# Antibody replacements against a Bacteroidota thioredoxin family protein

Target, a thioredoxin family protein from Bacteroidota: MNWLELNSESELSEIEKISFAHPVVVFKHSTRCPVSVFAKKTFEREWKMPQDEFPVYLLDLLSFRSVSNAVAEKFNVIHQSPQLIVLQNGKVIYAESHEAISANDAAKAASATVS

Starting antibody Fv, with heavy (H:) and light (L:) chains each numbered sequentially: VH: QVQLVQSGAEVKKPGSSVKVSCKASGGTSRIYLIGWVRQAPGQGLEWVGSVVPSFGITNYARKFQGRVTITADKSSNIAYMELTSLRFEDTAVYYCARGNFKLGKSDDEYSYTGLAVWGQGTTVTVSS VL: QSALTQPPSASGSPGQSVTISCTGTYNDFEIPNFLSWYQQHAGKVPKLMIFEASKRASGVPDRFSGSKSGNTASLTVSGLQAEDEADYYCSSFNYELGIWVFGGGTKLTVL

Structure prediction before any mutation:
């Protein structure tokens, strides 16, 4: 899996624009949180969608706390960690955290709006 | 306080299988790890593998890949380790141990307690 | 064969300090929250001493301390006492390989 890095608030406008052409995945990750480590491994194992059709962004929220806060504010989603968010048309169509993160459910949400 | 109680000692022949159980009593952590660690006579501690039931993730040590299956039943609080194609070198005490994942002061400060609670060990002897 | 390297033995006199090293690769220590130390007296089950590289487990005296620098973890036992004579093991999780690892163990002798 090739993660795109989300490292600045200025990228959020671009991610929003991309979300009008493709569903966009944002994974909020803490590199020092064992729960987040296992959630990320589980997602990587189970995510099967093509990355050129479904961009996947990794947000290191310990290094980029202000970006994490901006995601929560801009897209009106309560922050949690780890958290998986799927954006489409500038809106959150899937948000889950901790052990509730499901790559399958996220993929279903992203695919349901294609037709 | 969590206690881990393992199934009793087993004597097995080479080529057979063993399934060791580990029952937890107590414990309230939503997210936990059950680890399996063995110790051959006179030797050090060796990881066999682990399961984190809430994530459905298992991790097996390379030397056991293909011969070990670790499962957990959350409803009964019992974990299992099954080792197949037993060899004389598999003679060891097999421990289960439990670590918890706990939310700290913020929602991104989950901690891992390490293997804080250990079962009593199950001696598996492989002998012809 | 262990993925983490520890000295096979260490020793000190009562009241002295001893440091036990545990060396691995970057990937063995990339996530220090999985780094832990265990004490095992002969014939007993292992006991957790240190977790998350430097935090003492409940009931562990503060003369036990853990640290990590680069790819080397250290357990320091100060004010050595006779009951500290035991085997000591480090453990971590290698995220890239998806495996848990132990060090080979260090037999600590109190002289």

Every structure and effect described here was computed rather than measured, with each outcome resting on a prediction of the interface.

## CDR-H2 and the neighbouring heavy-chain loops

The first round made the replacement H:F55H, which was predicted to bind more weakly than the parent sequence and was not kept. H:Phe55 had lain against Val35, Phe38 and Ala39 on a target helix and against His98 and Glu99 in a target loop. The histidine variant could not be placed reliably, so its contacts were unknown. A smaller, more polar ring was probably a poor match for this largely nonpolar site.

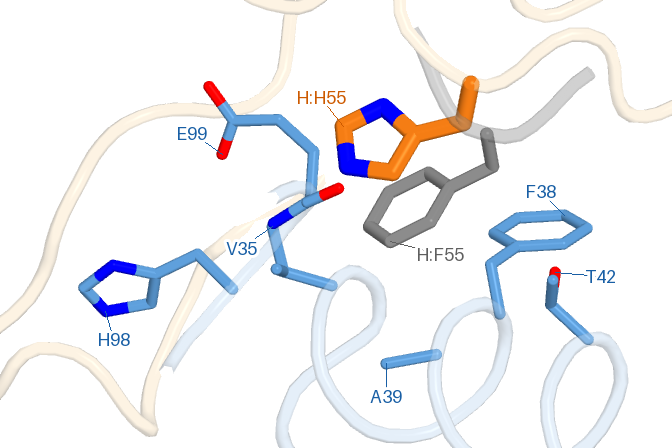
H:F55H, overlaid on the parent's pose near target Val35, Phe38, Ala39, His98 and Glu99, with the old side chain gray, the new one orange and target residues blue. Throughout, dashed lines are the polar contacts of just the one model drawn; some don't hold up in repeat predictions, and the text doesn't count them.

Next door, H:S54Y ranked worse and was dropped. H:Ser54 had rested against target Glu99, and tyrosine kept that contact while adding a hydrogen bond to the Glu99 backbone. H:Asp108 also picked up target His79 and Ser81. These added contacts did not explain the loss.

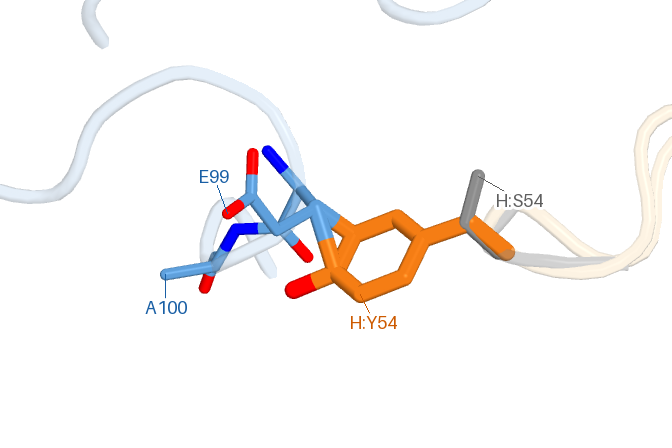
H:S54Y beside target Glu99 and Ala100.

Combining H:I31R, H:L33P, H:F101Y and H:S111G gave a large predicted loss, and the set was discarded. In the parent, H:Ile31 had met target Val35 and Glu99, and H:Phe101 had covered Pro34, Val35 and Phe38. H:Leu33 and H:Ser111 had only grazed Phe38 and Pro34, respectively. No dependable binding mode emerged for the variant. Added polarity over a nonpolar patch or altered loop conformations could have been responsible, but no single replacement could be blamed.

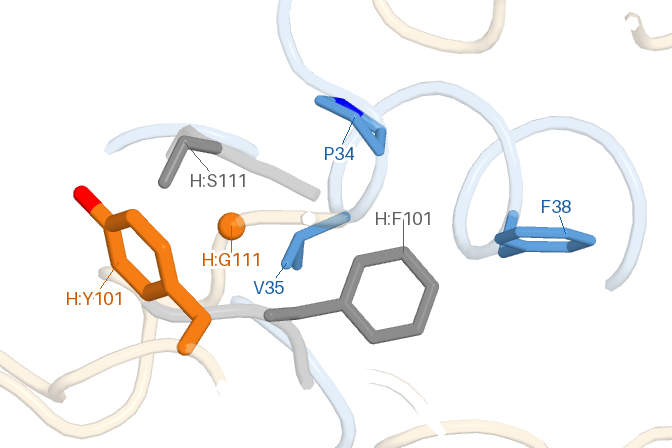
H:F101Y and H:S111G, overlaid on the parent's pose near target Pro34, Val35 and Phe38.

H:N59Y left the ranking essentially unchanged and was not adopted. Asparagine had just brushed target Phe38, whereas tyrosine made proper contact with it. Another ring against an already well-surrounded Phe38 apparently added little.

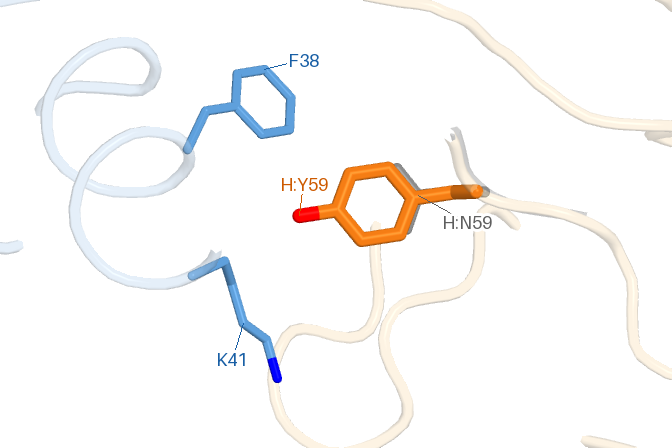
H:N59Y with target Phe38 and Lys41.

The predictions were similarly indifferent to H:I57V, so the parent sequence stayed. H:Ile57 had leaned on target Phe38, while the shorter valine only skimmed Phe38, Thr42 and Arg45. This suggested that isoleucine's extra carbon had contributed little.

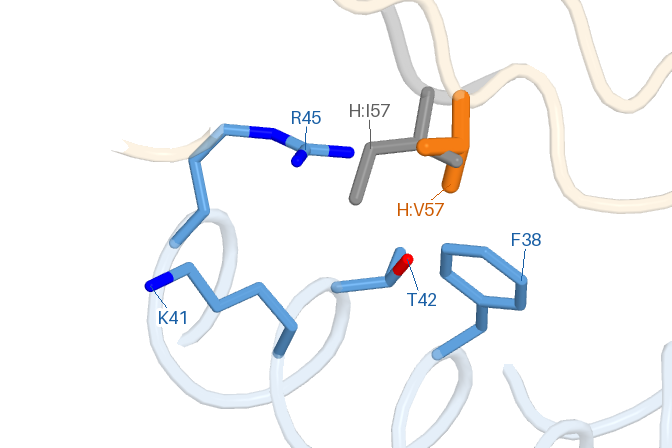
H:I57V near target Phe38, Lys41, Thr42 and Arg45.

At the same position, H:I57L produced a large predicted gain and became the parent sequence. Leucine kept the contact with target Phe38 and also reached Arg45, farther along the helix. Elsewhere, H:Leu33 closed onto Phe38, H:Tyr110 met Pro34, and L:Tyr95 gained a hydrogen bond to the Lys41 backbone. Isoleucine and valine both branch next to the main chain, whereas leucine branches one carbon farther out. That shape plausibly let the antibody settle more closely along the helix.

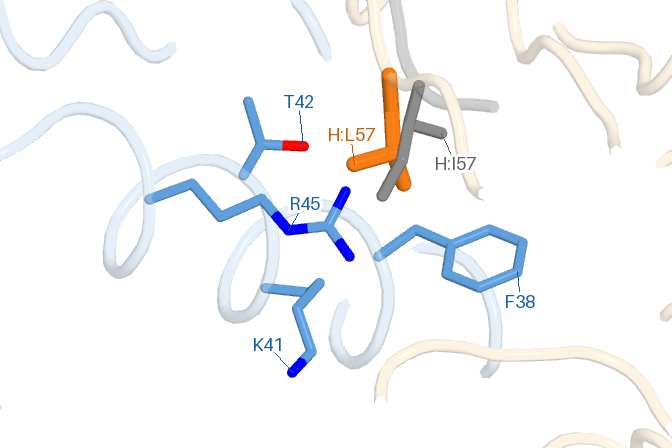
H:I57L alongside target Phe38, Lys41, Thr42 and Arg45.

## CDR-L3 and the loops across the heavy chain

A round joining H:Y110A, L:N33Y, L:F93L and L:Y95E was expected to reduce affinity sharply and went no further. H:Tyr110 had covered target Cys33, Pro34 and Val35, but alanine hardly reached the surface. The tyrosine replacing L:Asn33 touched Arg32 and Pro34 without asparagine's hydrogen bond to the Arg32 backbone, and L:Leu93 lost phenylalanine's contact with Phe38. L:Glu95 formed a salt bridge with Lys41 but gave up tyrosine's contact with Val37 and its hydrogen bonds to Lys40 and Glu44. The combined loss of aromatic contact seemed to outweigh the new charge pair.

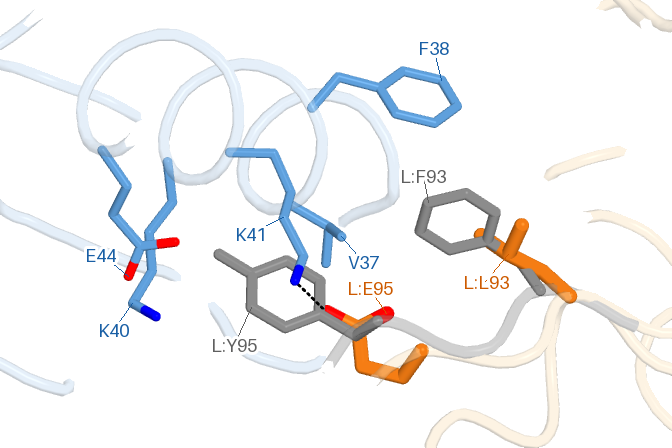
L:Y95E and L:F93L with target Val37, Phe38, Lys40, Lys41 and Glu44.

H:L33Y, H:F55K, H:L57Q and H:D108W together ranked far worse and were rejected. The two leucines and H:Phe55 had all contacted target Phe38, and H:Asp108 had formed a salt bridge with Arg65. The variant's position was too uncertain to read new contacts from it. It had made the surface facing Phe38 more polar and removed a charge pair, and either could have mattered.

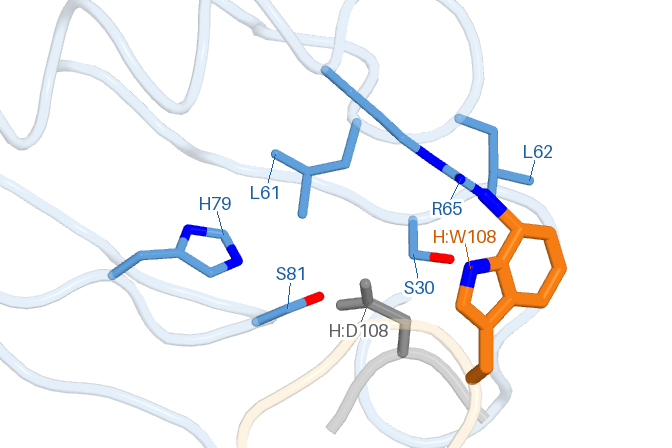
H:D108W near target Ser30, Leu61, Leu62, Arg65, His79 and Ser81.

H:G56D was predicted to bind much more weakly and was left behind. Glycine had no persistent target contact in this parent, and aspartate made only a glancing one with Arg45. H:Tyr110 lost Pro34, and L:Tyr95 lost its hydrogen bond to the Lys41 backbone. Glycine tolerates backbone angles that strain other residues, so it may have been needed to shape the turn between H:Phe55 and H:Leu57.

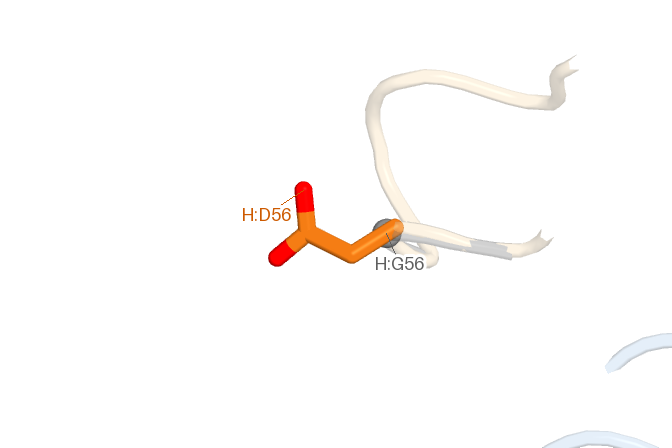
H:G56D, with no target residue close enough to be drawn.

In CDR-L3, L:G98I was expected to hurt, and the parent sequence was retained. Glycine had lain at the fringe of target Lys41 and Arg45, and isoleucine pressed against Lys41. Meanwhile H:Leu33 lost Phe38, H:Tyr110 lost Pro34, and the H:Thr58 backbone lost its hydrogen bond to Arg45. With these neighbours, the added bulk seemed to win a local contact at the heavy chain's expense.

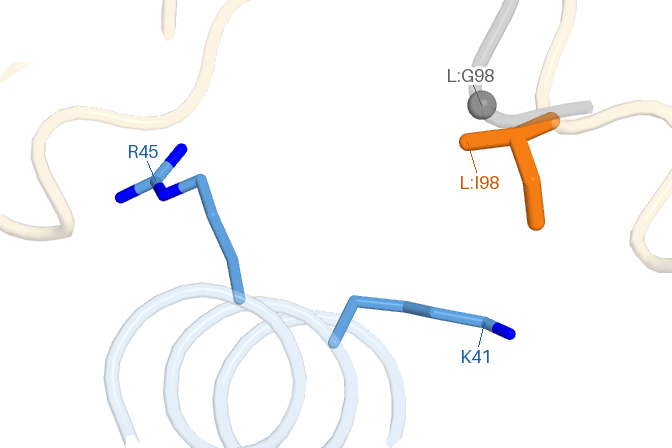
L:G98I beside target Lys41 and Arg45.

A large predicted loss followed from H:S54T, H:D108L, H:Y112F and L:E96K, none of which was kept. The original residues had contacted target Glu99, paired with Arg65, rested on Pro34 and grazed Lys41, respectively. The prediction offered no trustworthy arrangement for the variant. Removing an acid from Arg65 while putting a lysine near Lys41 looked electrostatically unfavorable, although neither change was tested alone.

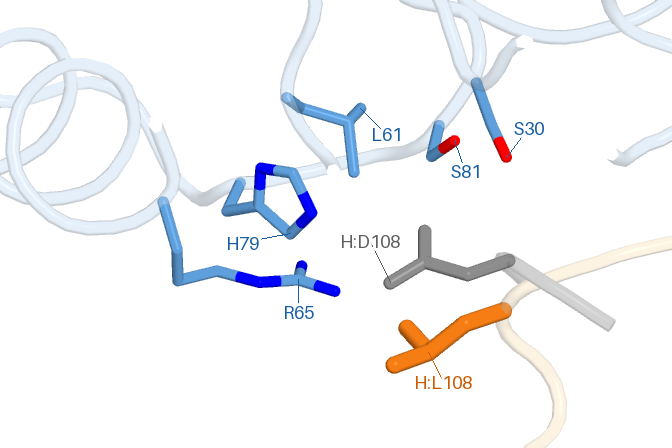
H:D108L, overlaid on the parent's pose near target Ser30, Leu61, Arg65, His79 and Ser81.

## The aromatic rings along the target helix

Tested by itself, H:F101Y ranked far worse and was discarded. Phenylalanine had spanned target Pro34, Val35 and Phe38, whereas tyrosine retained only Pro34 and Phe38. H:Leu33 also came off Phe38, L:Phe34 came off Val37, and H:Thr58 lost its bond to Arg45. The hydroxyl found no hydrogen-bond partner on the target and probably disturbed a close nonpolar fit.

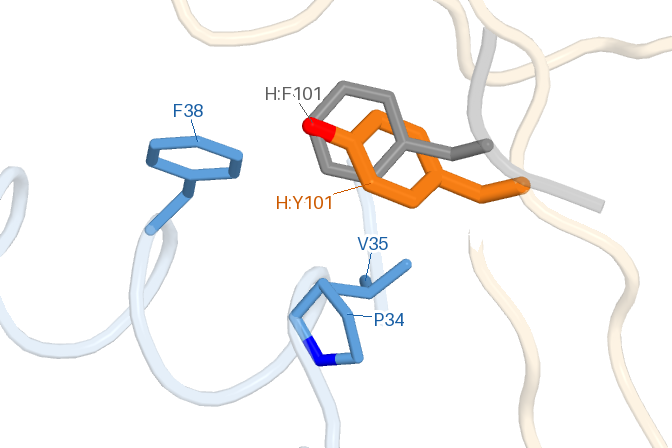
H:F101Y against target Pro34, Val35 and Phe38.

H:F55Y was expected to reduce affinity greatly, so phenylalanine stayed. Tyrosine kept target His98 and Glu99 but no longer reached Phe38 or Ala39. The contacts of H:Ser54 with Glu99, H:Thr58 with Arg45 and H:Tyr110 with Pro34 also disappeared. Taken with the histidine result, this suggested that the site between helix and loop preferred a ring with no polar atoms.

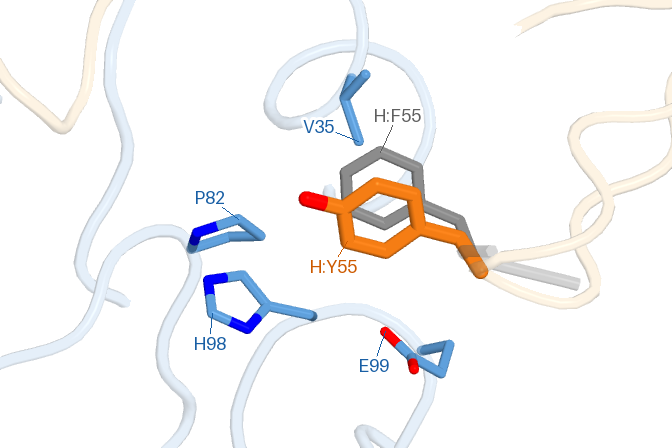
H:F55Y, with the parent laid onto the new pose, near target Val35, Pro82, His98 and Glu99.

The reverse exchange on the light chain, L:Y95F, brought a large predicted loss and was not taken forward. L:Tyr95 had touched target Val37 and Lys41 and had hydrogen-bonded with Lys40, Lys41 and Glu44. Phenylalanine kept only Val37. H:Asp107 gained a hydrogen bond to His79, but heavy-chain contacts with Val35, Phe38 and Arg45 were lost. Here the hydroxyl had polar partners within reach and probably helped hold the loop in place.

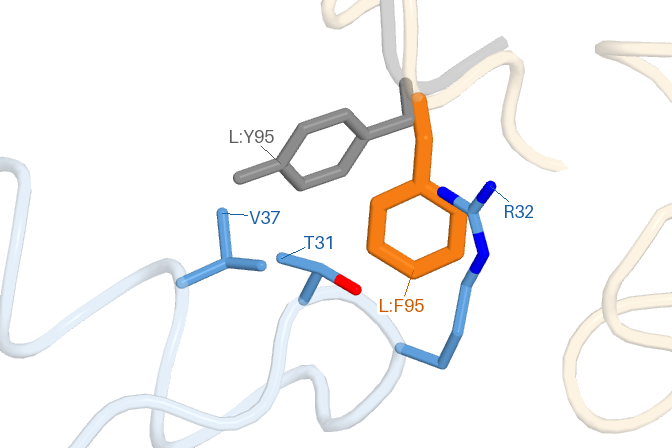
L:Y95F, with the parent laid onto the new pose, near target Thr31, Arg32 and Val37.

## The light-chain loops and the edges of the site

With L:E30K, L:L35I, L:G98I and L:W100L combined, the antibody was predicted to bind much more tightly, and this variant became the parent sequence. Light-chain positions 30 and 35 had no lasting target contact before or after. L:Trp100 had contacted target Phe38, and leucine did not, but L:Ile98 now met that ring, where glycine had only skirted Lys41 and Arg45.

The antibody also shifted on the target. The H:Phe55 backbone gained hydrogen bonds to Thr42 and Arg45, and H:Leu103 reached Val35, while H:Leu33, H:Thr58 and H:Tyr110 let go of Phe38, Arg45 and Val35, respectively. L:Tyr95 now lay against Arg32, Pro34, Val37 and Phe38 and bonded to the Thr31 backbone. Since L:G98I alone had ranked worse, its effect evidently depended on the accompanying replacements. Removing the tryptophan may have made room for it, but the gain could be assigned only to the set.

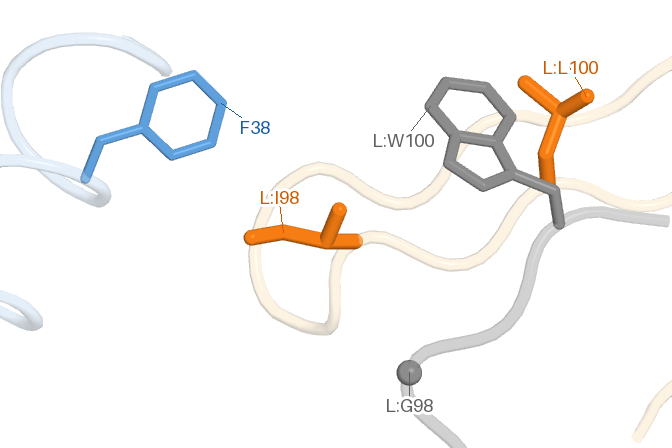
L:G98I and L:W100L, with the previous parent laid onto the new pose, beside target Phe38.

The combination of H:L57M, H:L103H, H:D107W and L:E96W was expected to hurt substantially and was set aside. Methionine kept leucine's contacts with target Phe38 and Lys41. H:His103 retained Val35 and His98 and added a hydrogen bond to the latter, while L:Trp96 kept its backbone bond to Lys41 and added Thr31 and Val37. H:Trp107 lay against Leu61, Leu62 and Arg65, but lacked aspartate's salt bridge to Arg65 and its hydrogen bonds to Ser30 and His79. H:Asp108 lost its Arg65 salt bridge too. The collapse of this polar network was a plausible cause, though not an isolated one.

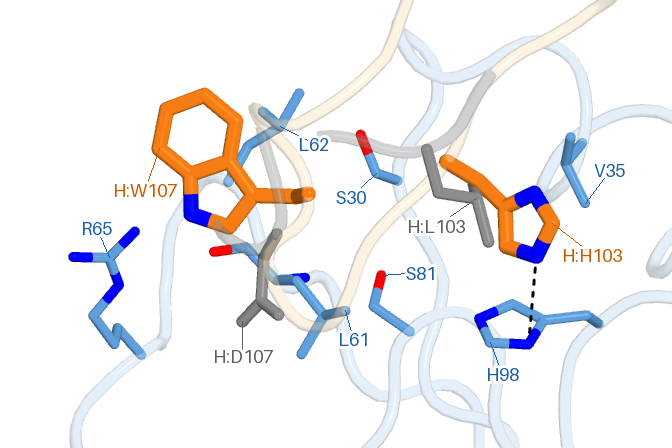
H:D107W and H:L103H among target Ser30, Val35, Leu61, Leu62, Arg65, Ser81 and His98.

H:R30G ranked about level with the parent sequence and was not adopted. Arginine had lain against target Glu99 and formed a salt bridge with it, whereas glycine made no sustained contact. The pair may have been worth little because surrounding water competed for both charges.

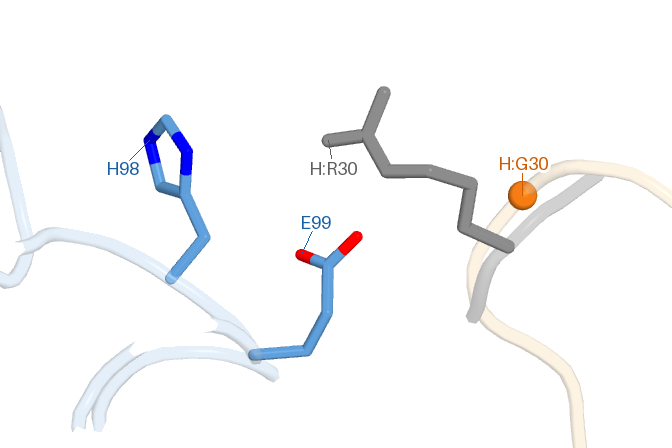
H:R30G near target His98 and Glu99.

## The interface as a whole

The best design carried H:I57L, L:E30K, L:L35I, L:G98I and L:W100L. It ranked far better than the starting antibody, and its interface was predicted with confidence.

Final sequence: VH: QVQLVQSGAEVKKPGSSVKVSCKASGGTSRIYLIGWVRQAPGQGLEWVGSVVPSFGLTNYARKFQGRVTITADKSSNIAYMELTSLRFEDTAVYYCARGNFKLGKSDDEYSYTGLAVWGQGTTVTVSS VL: QSALTQPPSASGSPGQSVTISCTGTYNDFKIPNFISWYQQHAGKVPKLMIFEASKRASGVPDRFSGSKSGNTASLTVSGLQAEDEADYYCSSFNYELIILVFGGGTKLTVL

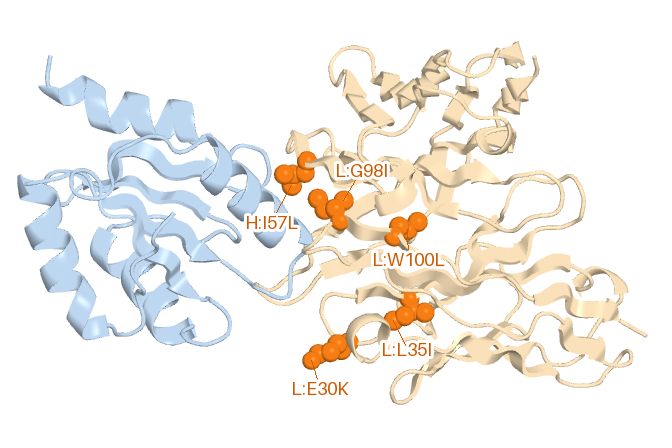
The final complex, with the target pale blue, the antibody pale orange and the side chains that differ from the start as orange spheres.

The predictions favored a close nonpolar fit over the target helix bearing Pro34, Val35, Val37 and Phe38. That meant phenylalanine at H:55 and H:101, leucine at H:57, and glycine at H:56, where the backbone bonded to Arg45. They favored tyrosine at L:95, offering both a ring and a hydroxyl, and isoleucine at L:98 only alongside the accompanying light-chain replacements. Acidic residues at H:107 and H:108 suited target Arg65, although that evidence came from combined replacements. The salt bridge from H:Arg30 to Glu99 appeared dispensable.

The changes to avoid were polar rings at H:55 and H:101, a bulky ring at H:54, aspartate at H:56 and loss of the L:Tyr95 hydroxyl. An extra local contact often brought no predicted benefit, whereas both predicted gains came with a refit of several loops against the helix.